Engineer: This site asks two things of a binder at once. A strand offers greasy leucines, which want to be covered by something equally greasy, but they are ringed by charged lysines and glutamates and by a loop with exposed backbone, which want polar partners. How does one nanobody serve both? The target is a bacterial phosphoesterase, and these are the starting sequences.
Target: MKIAIVSDSHDNLATLEKAFSYLNKEGIKTVVHCGDVCAPGTLKEISRLFPGEIHLVFGNVDGDQYSMLKAREEGKLPNVKFYGDSGELDIDGRRIAFCHKPLPAQGLAASGKYDLVFYGHTHQPGEEKTGKCRLVNPGTLAGMFSKATFAVYDTKTDKLELKLVEKLQESKN
Starting nanobody: EVQLVESGGGLVQAGESLRLSCAASGSTSNIFVMGWYRQPPGKQREGVAAIYSSDSTEYAESVKGRFAISKANAKNTVYLQMNSLRPEDTAVYYCKVLVDMRHYWGQGTQVTVSS

The two are predicted to dock like this:
């Protein structure tokens, strides 16, 4: 199946709307968000824009985590799963870890336990290997100081594709 | 696999111009971004300019208004026009491309600006 990896949205609702409209049109039902959302209101909008599952770790500027967790308890974020500072998934036999900062991500990749590790923080998209583990940054959805990007991973082909949000075409009637 | 061939470096006087070129070859069908980095003497490598597949550009603040990045898609070539050069622009300039989530670097070309 295809999953999307996003990070560092930094309250840019316009970029989020465009990215998630694309994901919904492509039938993608799973998102990994590597942190720096940042406001609880932004997370509520992400939950509303994307009906599939959202797997979220906290980043260094997610300052109101209490309000996010409270909104989850109140049923306002039914499709958001919180993992704290790091998370793990097994999707179609692909062992995946995710966190926000590069140094913990490098440690996870070096552990030998995962096929892929996703992270954020630096806003620089790209991939490198640590042993056989793919260490991947999807870039930033902020779009303020870097162009907005995200990644799509296909578990069947093991391919990662980087998407430039400004190049996504919107449907017009 | 992508190969980068850089050209255009050299020695110039302050206030003069240079144009750098970088031609990418190999598996280039999905070039996401092409750009230039530089490493000044005794300093770490820093970003200079980038041009995305959308034709959007980014510039380091220190070069805005003086440097211009452009590309020729048919040739998979990126250019850096460097105008009003200053001694602090002295560095080894590296081409970089991002293809299929992987970064590829050129060999570097020396630019020296004398006062």
């Amino acid at each position: 199946m295809k999953i999307a990896i996003v990070s560092d949205s930094h309250d840019n609702l316009a970029t989020l709307e465009k990215a998630f409209s694309y994901l919904n049109k492509e039938g993608i039902k799973t998102v990994v968000h590597c942190g720096d959302v940042c406001a609880p209101g932004t997370l509520k909008e992400i939950s509303r824009l994307f009906p599939g599952e959202i797997h979220l770790v906290f980043g260094n500027v997610d300052g109101d985590q209490y309000s996010m967790l409270k909104a989850r308890e109140e049923g306002k974020l039914p499709n958001v799963k919180f993992y704290g500072d790091s998370g793990e998934l097994d999707i179609d036999g692909r062992r995946i870890a995710f966190c926000h900062k590069p140094l913990p991500a490098q440690g996870l990749a070096a552990s030998g336990k995962y096929d892929l590790v996703f992270y954020g923080h630096t806003h620089q998209p790209g991939e490198e290997k640590t042993g056989k583990c793919r260490l991947v940054n999807p870039g930033t959805l902020a779009g303020m100081f870097s162009k907005a990007t995200f990644a799509v991973y296909d578990t069947k082909t093991d391919k990662l594709e980087l998407k430039l949000v400004e190049k996504l075409q919107e449907s017009k009637n | 696999e992508v190969q980068l061939v850089e050209s255009g470096g050299g020695l110039v006087q302050a206030g003069e111009s240079l144009r750098l070129s970088c031609a990418a070859s190999g598996s280039t069908s999905n070039i996401f971004v092409m750009g230039w980095y530089r490493q000044p003497p005794g300093k770490q490598r820093e970003g200079v300019a980038a041009i995305y597949s959308s034709d959007s550009t980014e510039y380091a603040e220190s070069v805005k208004g003086r440097f211009a990045i452009s590309k020729a898609n048919a040739k998979n070539t990126v250019y850096l026009q460097m105008n009003s050069l200053r001694p602090e622009d002295t560095a080894v300039y590296y081409c970089k491309v991002l293809v299929d989530m992987r970064h590829y670097w050129g060999q570097g070309t020396q630019v020296t600006v004398s006062s």
Numbering is sequential along each chain, not an antibody scheme.

Analyst: A caution first: structures and rankings here are all computed, reflecting how good the interface looks to a model, and no experiment stands behind them. In the starting model, the binder's Phe32 covers the target's Leu162 and Leu164, along with Thr149 and Lys163. Tyr52, Ser54, Ser56 and Glu58, in the second binding loop (CDR2), face target Lys147 and Glu166. In the third loop (CDR3), Met101 lies on Leu160 and Leu162, Arg102 sits near Lys129, and His103 hydrogen-bonds to the backbone of Pro125.

Engineer: Take glutamate 58 to lysine. The glutamate packs against target Ser146 and Lys147 and hydrogen-bonds to the backbone of Lys147. What does reversing its charge do?

Analyst: Predicted affinity is essentially unchanged, so the starting design stays the baseline. Lys58 finds a replacement bond, to the backbone of Met144, and packs on Phe145, Ser146 and Lys147. One polar contact probably makes up for the other.

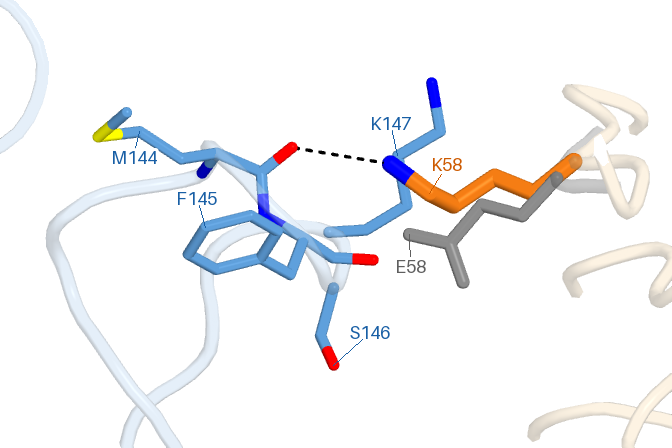
Glutamate 58 to lysine, with the old side chain in gray, the new one in orange and target Met144, Phe145, Ser146 and Lys147 in blue. Only one of the repeated predictions is pictured each time, with dashes for its possible hydrogen bonds; the text goes by what most predictions agree on, which may be fewer bonds.

Engineer: The next mutant carries three mutations: tyrosine 52 to glutamine, serine 54 to alanine and glutamate 58 to serine. Tyr52 packs on target Lys147 and Leu164, Ser54 hydrogen-bonds to Glu166, and Glu58 holds the Lys147 backbone. How does it rank?

Analyst: Far lower, and the baseline stands. The model finds no trustworthy placement for the new side chains. Together the mutations remove an aromatic ring and two polar groups that were in contact, a plausible reason, but nothing here separates their effects.

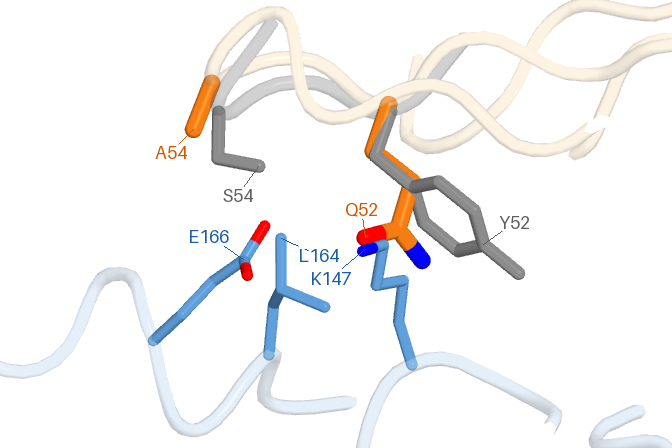
Tyrosine 52 to glutamine and serine 54 to alanine, laid onto the earlier design's pose, near target Lys147, Leu164 and Glu166.

Engineer: Now histidine 103 to asparagine, in CDR3. The histidine's side chain bonds to the backbone of target Pro125. Can a smaller polar group do that job?

Analyst: This mutant ranks higher, and Asn103 enters the baseline. The asparagine keeps the bond to Pro125, and the binder's Leu98 now packs on that proline too. That added greasy contact may help, though it is a small change to hang the gain on.

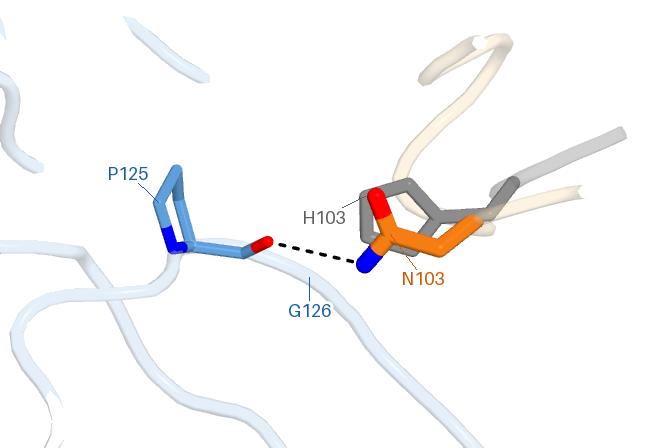
Histidine 103 to asparagine beside target Pro125 and Gly126.

Engineer: Next door, arginine 102 to aspartate. The arginine sits close to target Lys129, positive near positive. Does a negative charge fare differently?

Analyst: Predicted affinity is lower, so Arg102 stays. The aspartate makes only slight contact with target Glu127 and gains nothing from Lys129. Its negative charge near a glutamate may be part of the cost.

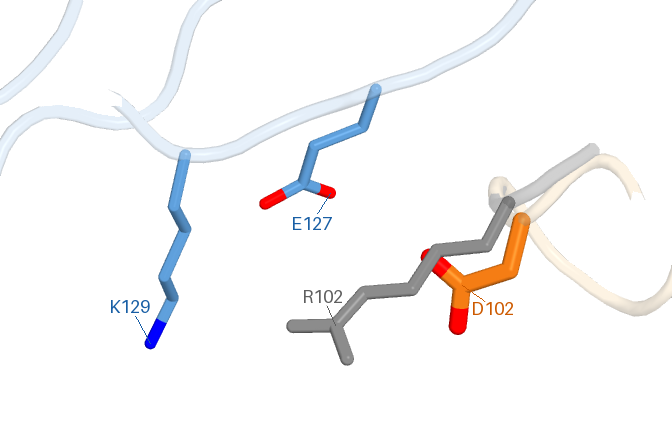
Arginine 102 to aspartate near target Glu127 and Lys129.

Engineer: Back in CDR2, serine 56 to glutamate. The serine packs on target Lys147 and hydrogen-bonds to Glu166. Which neighbor decides the result?

Analyst: The mutant ranks far lower, and the baseline is unchanged. The new side chain has no reliable modelled position. Repulsion from Glu166 is a likely reason, one that Lys147 evidently doesn't offset.

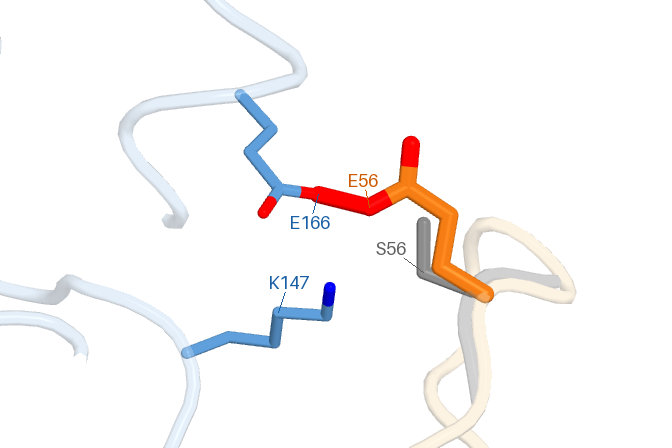
Serine 56 to glutamate near target Lys147 and Glu166.

Engineer: Arginine 102 again, this time to proline. The old contact is the same uneasy closeness to target Lys129. What happens?

Analyst: Predicted affinity is far lower, and Arg102 remains. No dependable pose emerges. Proline stiffens the backbone, which could disturb the loop, but that is inference.

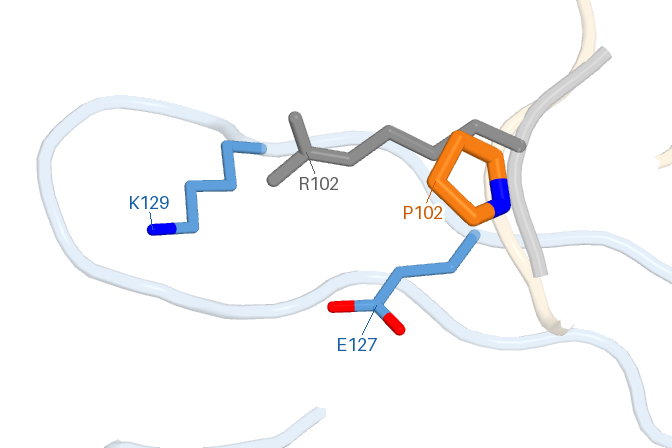
Arginine 102 to proline near target Glu127 and Lys129.

Engineer: Another triple: serine 56 to glycine, glutamate 58 to glutamine and methionine 101 to asparagine. Ser56 touches target Lys147 and Glu166, and Glu58 bonds to the backbone of Ser146 and Lys147. Met101 packs on Gly126, Glu127, Leu160 and Leu162, while its backbone pairs with that of Glu127. How do they do together?

Analyst: The mutant ranks higher, and all three mutations join the baseline. Asn101 keeps the backbone pairing and the packing on Glu127 and Leu162, and its side chain now bonds to the backbone of Leu160. Gln58 packs on Phe145, Ser146 and Lys147, while Gly56 makes only slight contact. The new bond from Asn101 is an attractive explanation, but the credit is shared.

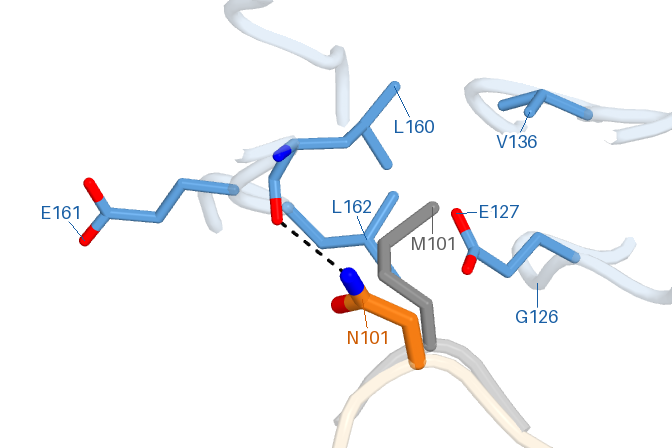
Methionine 101 to asparagine among target Gly126, Glu127, Val136, Leu160, Glu161 and Leu162.

Engineer: Serine 54 to isoleucine, then. The serine bonds to target Glu166 and packs on it and Lys167. Is more greasy surface useful here?

Analyst: Not by this prediction: affinity is far lower, and Ser54 stays. Ile54 does pack on Leu164, Glu166 and Lys167, and a few polar contacts appear elsewhere, yet Phe32 loses its contact with Lys163. A bulky greasy side chain between two charged residues is probably a poor match.

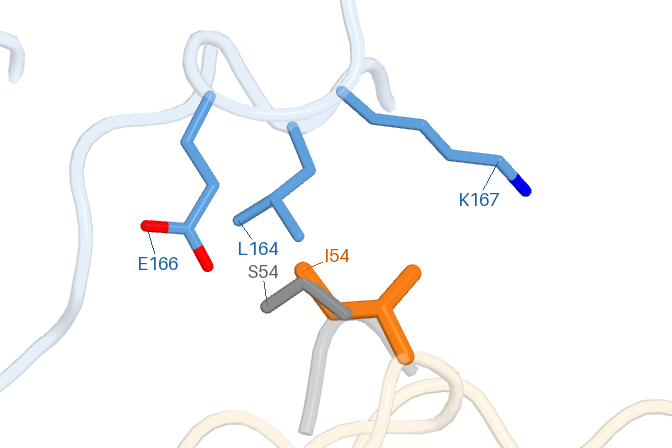
Serine 54 to isoleucine near target Leu164, Glu166 and Lys167.

Engineer: Its neighbor, serine 53 to lysine. The serine only grazes target Leu164 and Lys167. Is there room for a long, charged chain?

Analyst: The mutant ranks far lower, leaving the baseline as it was. Lys53 has no reliable placement. Repulsion from Lys167 is the simplest explanation.

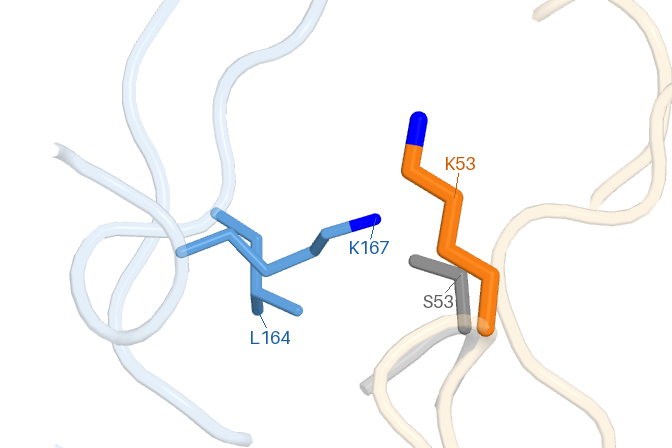
Serine 53 to lysine near target Leu164 and Lys167.

Engineer: Asparagine 101 to glycine strips that side chain away. It was bonding to the Leu160 backbone and packing on Glu127 and Leu162. How much does that matter?

Analyst: A great deal, it seems: predicted affinity is far lower, and Asn101 stays. The model no longer places this residue with confidence. Glycine loses the side chain's bond and packing, and it also makes the loop more flexible.

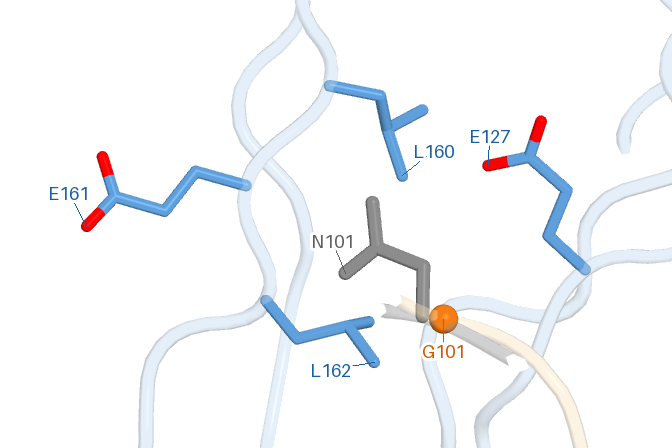
Asparagine 101 to glycine near target Glu127, Leu160, Glu161 and Leu162.

Engineer: Arginine 102 to tryptophan offers a large aromatic ring where the arginine now only brushes target Glu127. Does the extra surface count?

Analyst: The mutant ranks far lower, and Arg102 is kept. Trp102 packs on Glu127, Glu128 and Lys129, and Asn101 gains a bond to Glu127. The contacts alone would not foretell this drop; a greasy ring amid charges may simply be badly matched.

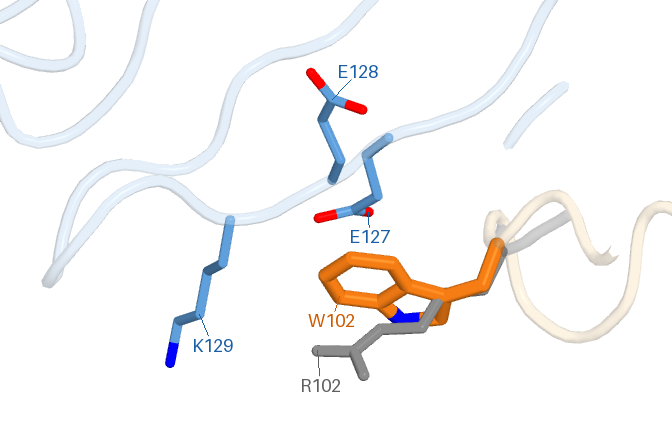
Arginine 102 to tryptophan near target Glu127, Glu128 and Lys129.

Engineer: Three CDR2 mutations at once: serine 53 to glycine, serine 54 to leucine and glycine 56 to leucine. Ser54 holds target Glu166 and packs on Lys167, while residues 53 and 56 make only light contact. The outcome?

Analyst: Predicted affinity is far lower, and the baseline holds. None of the three gets a convincing pose. Two greasy leucines beside charged residues are a likely burden, although the mutations can't be judged singly.

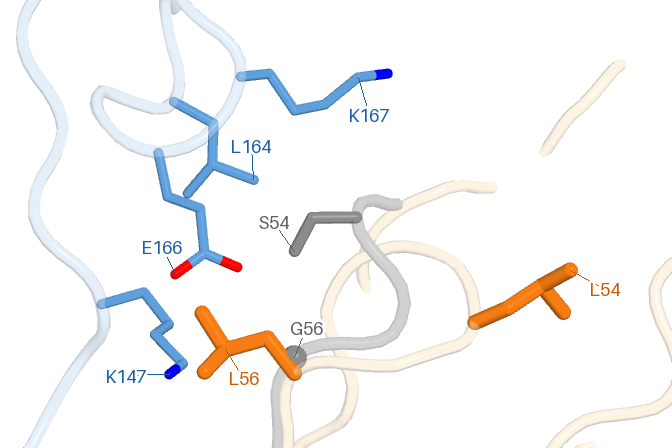
Glycine 56 to leucine and serine 54 to leucine, laid onto the earlier design's pose, near target Lys147, Leu164, Glu166 and Lys167.

Engineer: Glutamine 58 to threonine shortens a side chain that packs on target Phe145, Ser146 and Lys147. Does less reach cost anything?

Analyst: No, this mutant ranks higher, and Thr58 joins the baseline. It still packs on Phe145 and Lys147, and now hydrogen-bonds to the backbone of Phe145. A compact side chain that offers both kinds of contact seems to suit this loop.

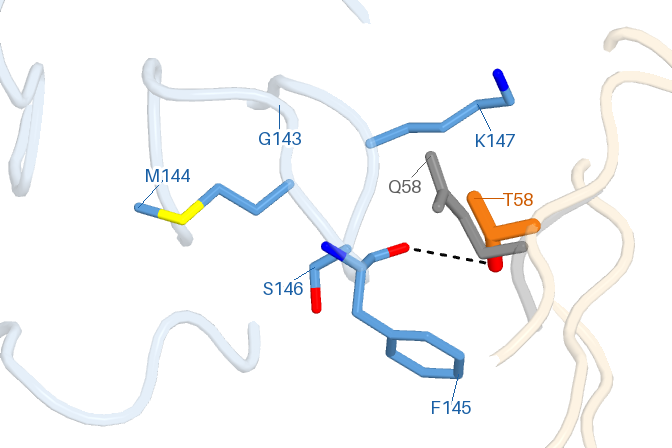
Glutamine 58 to threonine near target Gly143, Met144, Phe145, Ser146 and Lys147.

Engineer: Next, phenylalanine 32 to glycine, alanine 50 to valine and arginine 102 to tyrosine, together. Phe32 covers target Thr149, Leu162, Lys163 and Leu164; Ala50 grazes Phe145 and Arg102 grazes Glu127. What is the result?

Analyst: The mutant ranks far lower, so none is adopted. All three new residues lack a credible pose. Losing the ring that covers the leucines is a likely contributor, but the other two mutations may matter as well.

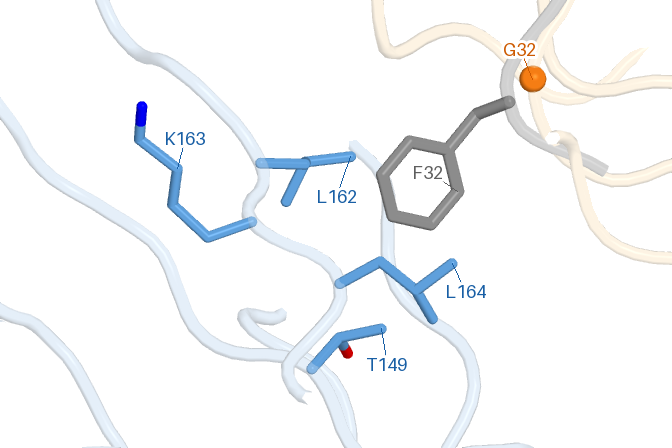
Phenylalanine 32 to glycine, laid onto the earlier design's pose, near target Thr149, Leu162, Lys163 and Leu164.

Engineer: Then phenylalanine 32 to tyrosine alone, which keeps the ring and adds a hydroxyl. The surroundings are the same four target residues. Is that tolerated?

Analyst: Predicted affinity is far lower, and Phe32 stays. No reliable pose is found for Tyr32. The polar hydroxyl may sit badly against the leucines.

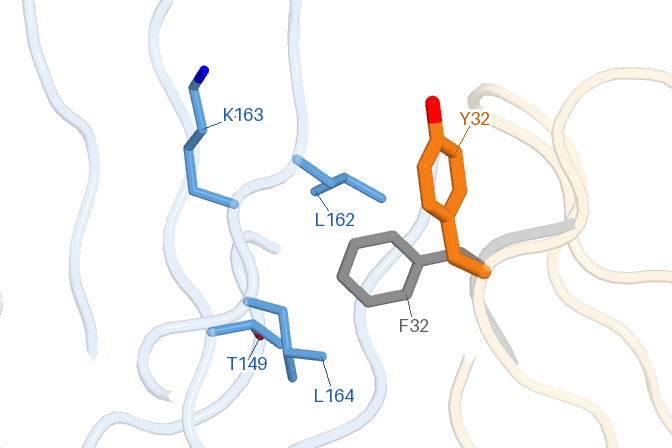
Phenylalanine 32 to tyrosine, laid onto the earlier design's pose, near target Thr149, Leu162, Lys163 and Leu164.

Engineer: And serine 54 to glycine, which gives up the side chain that bonds to target Glu166 and packs on Lys167?

Analyst: It ranks about level, so the baseline keeps Ser54. Gly54 barely meets Lys167, but Ser53 gains a bond to that lysine, while Tyr37 loses one to Gln124. The new bond may compensate. It also suggests that Ile54 suffered from more than a lost bond to Glu166.

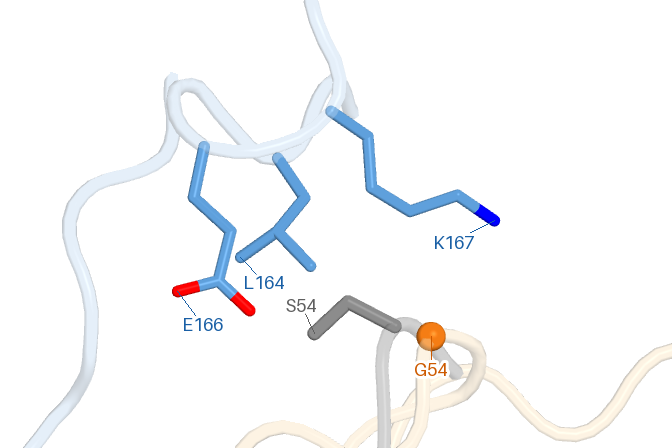
Serine 54 to glycine near target Leu164, Glu166 and Lys167.

Engineer: So which design leads overall?

Analyst: The baseline with Gly56, Thr58, Asn101 and Asn103. It ranks far higher than the start, and its interface is modelled with confidence.
Final nanobody: EVQLVESGGGLVQAGESLRLSCAASGSTSNIFVMGWYRQPPGKQREGVAAIYSSDGTTYAESVKGRFAISKANAKNTVYLQMNSLRPEDTAVYYCKVLVDNRNYWGQGTQVTVSS

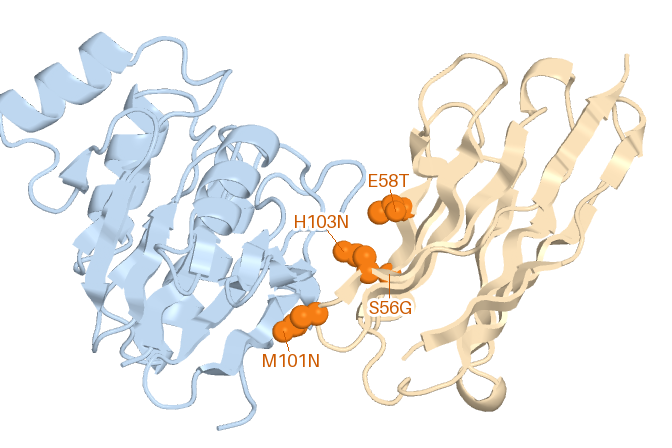
The whole final complex, with the target in pale blue, the binder in pale orange and the side chains that differ from the start as orange spheres.

Engineer: What does this target want from a binder?

Analyst: The predictions favor a purely greasy aromatic at 32, over Leu162 and Leu164; even tyrosine falls far. At 101 they favor asparagine, which reaches the Leu160 backbone. Glycine there fails on its own, though asparagine's advantage over methionine was only seen alongside other mutations. Position 103 suits a small polar side chain that bonds to the Pro125 backbone, and 58 a compact one that does the same at Phe145.

Near Glu166 and Lys167, small is safer. Serine and glycine rank alike at 54, while isoleucine drops far. Glycine is accepted at 56 as part of a group, and glutamate is not. Lysine at 53 is also penalized. Arg102 outranks every single replacement tried, for reasons its sparse contacts don't explain. Tyr52 packs on Lys147 and Leu164, but was only changed in company, so its own importance remains open.

What to avoid, then, is added charge facing like charge, and bulky greasy side chains among the lysines and glutamates. More contact is not automatically better: Ile54 and Trp102 both pack on the target, and both rank far lower.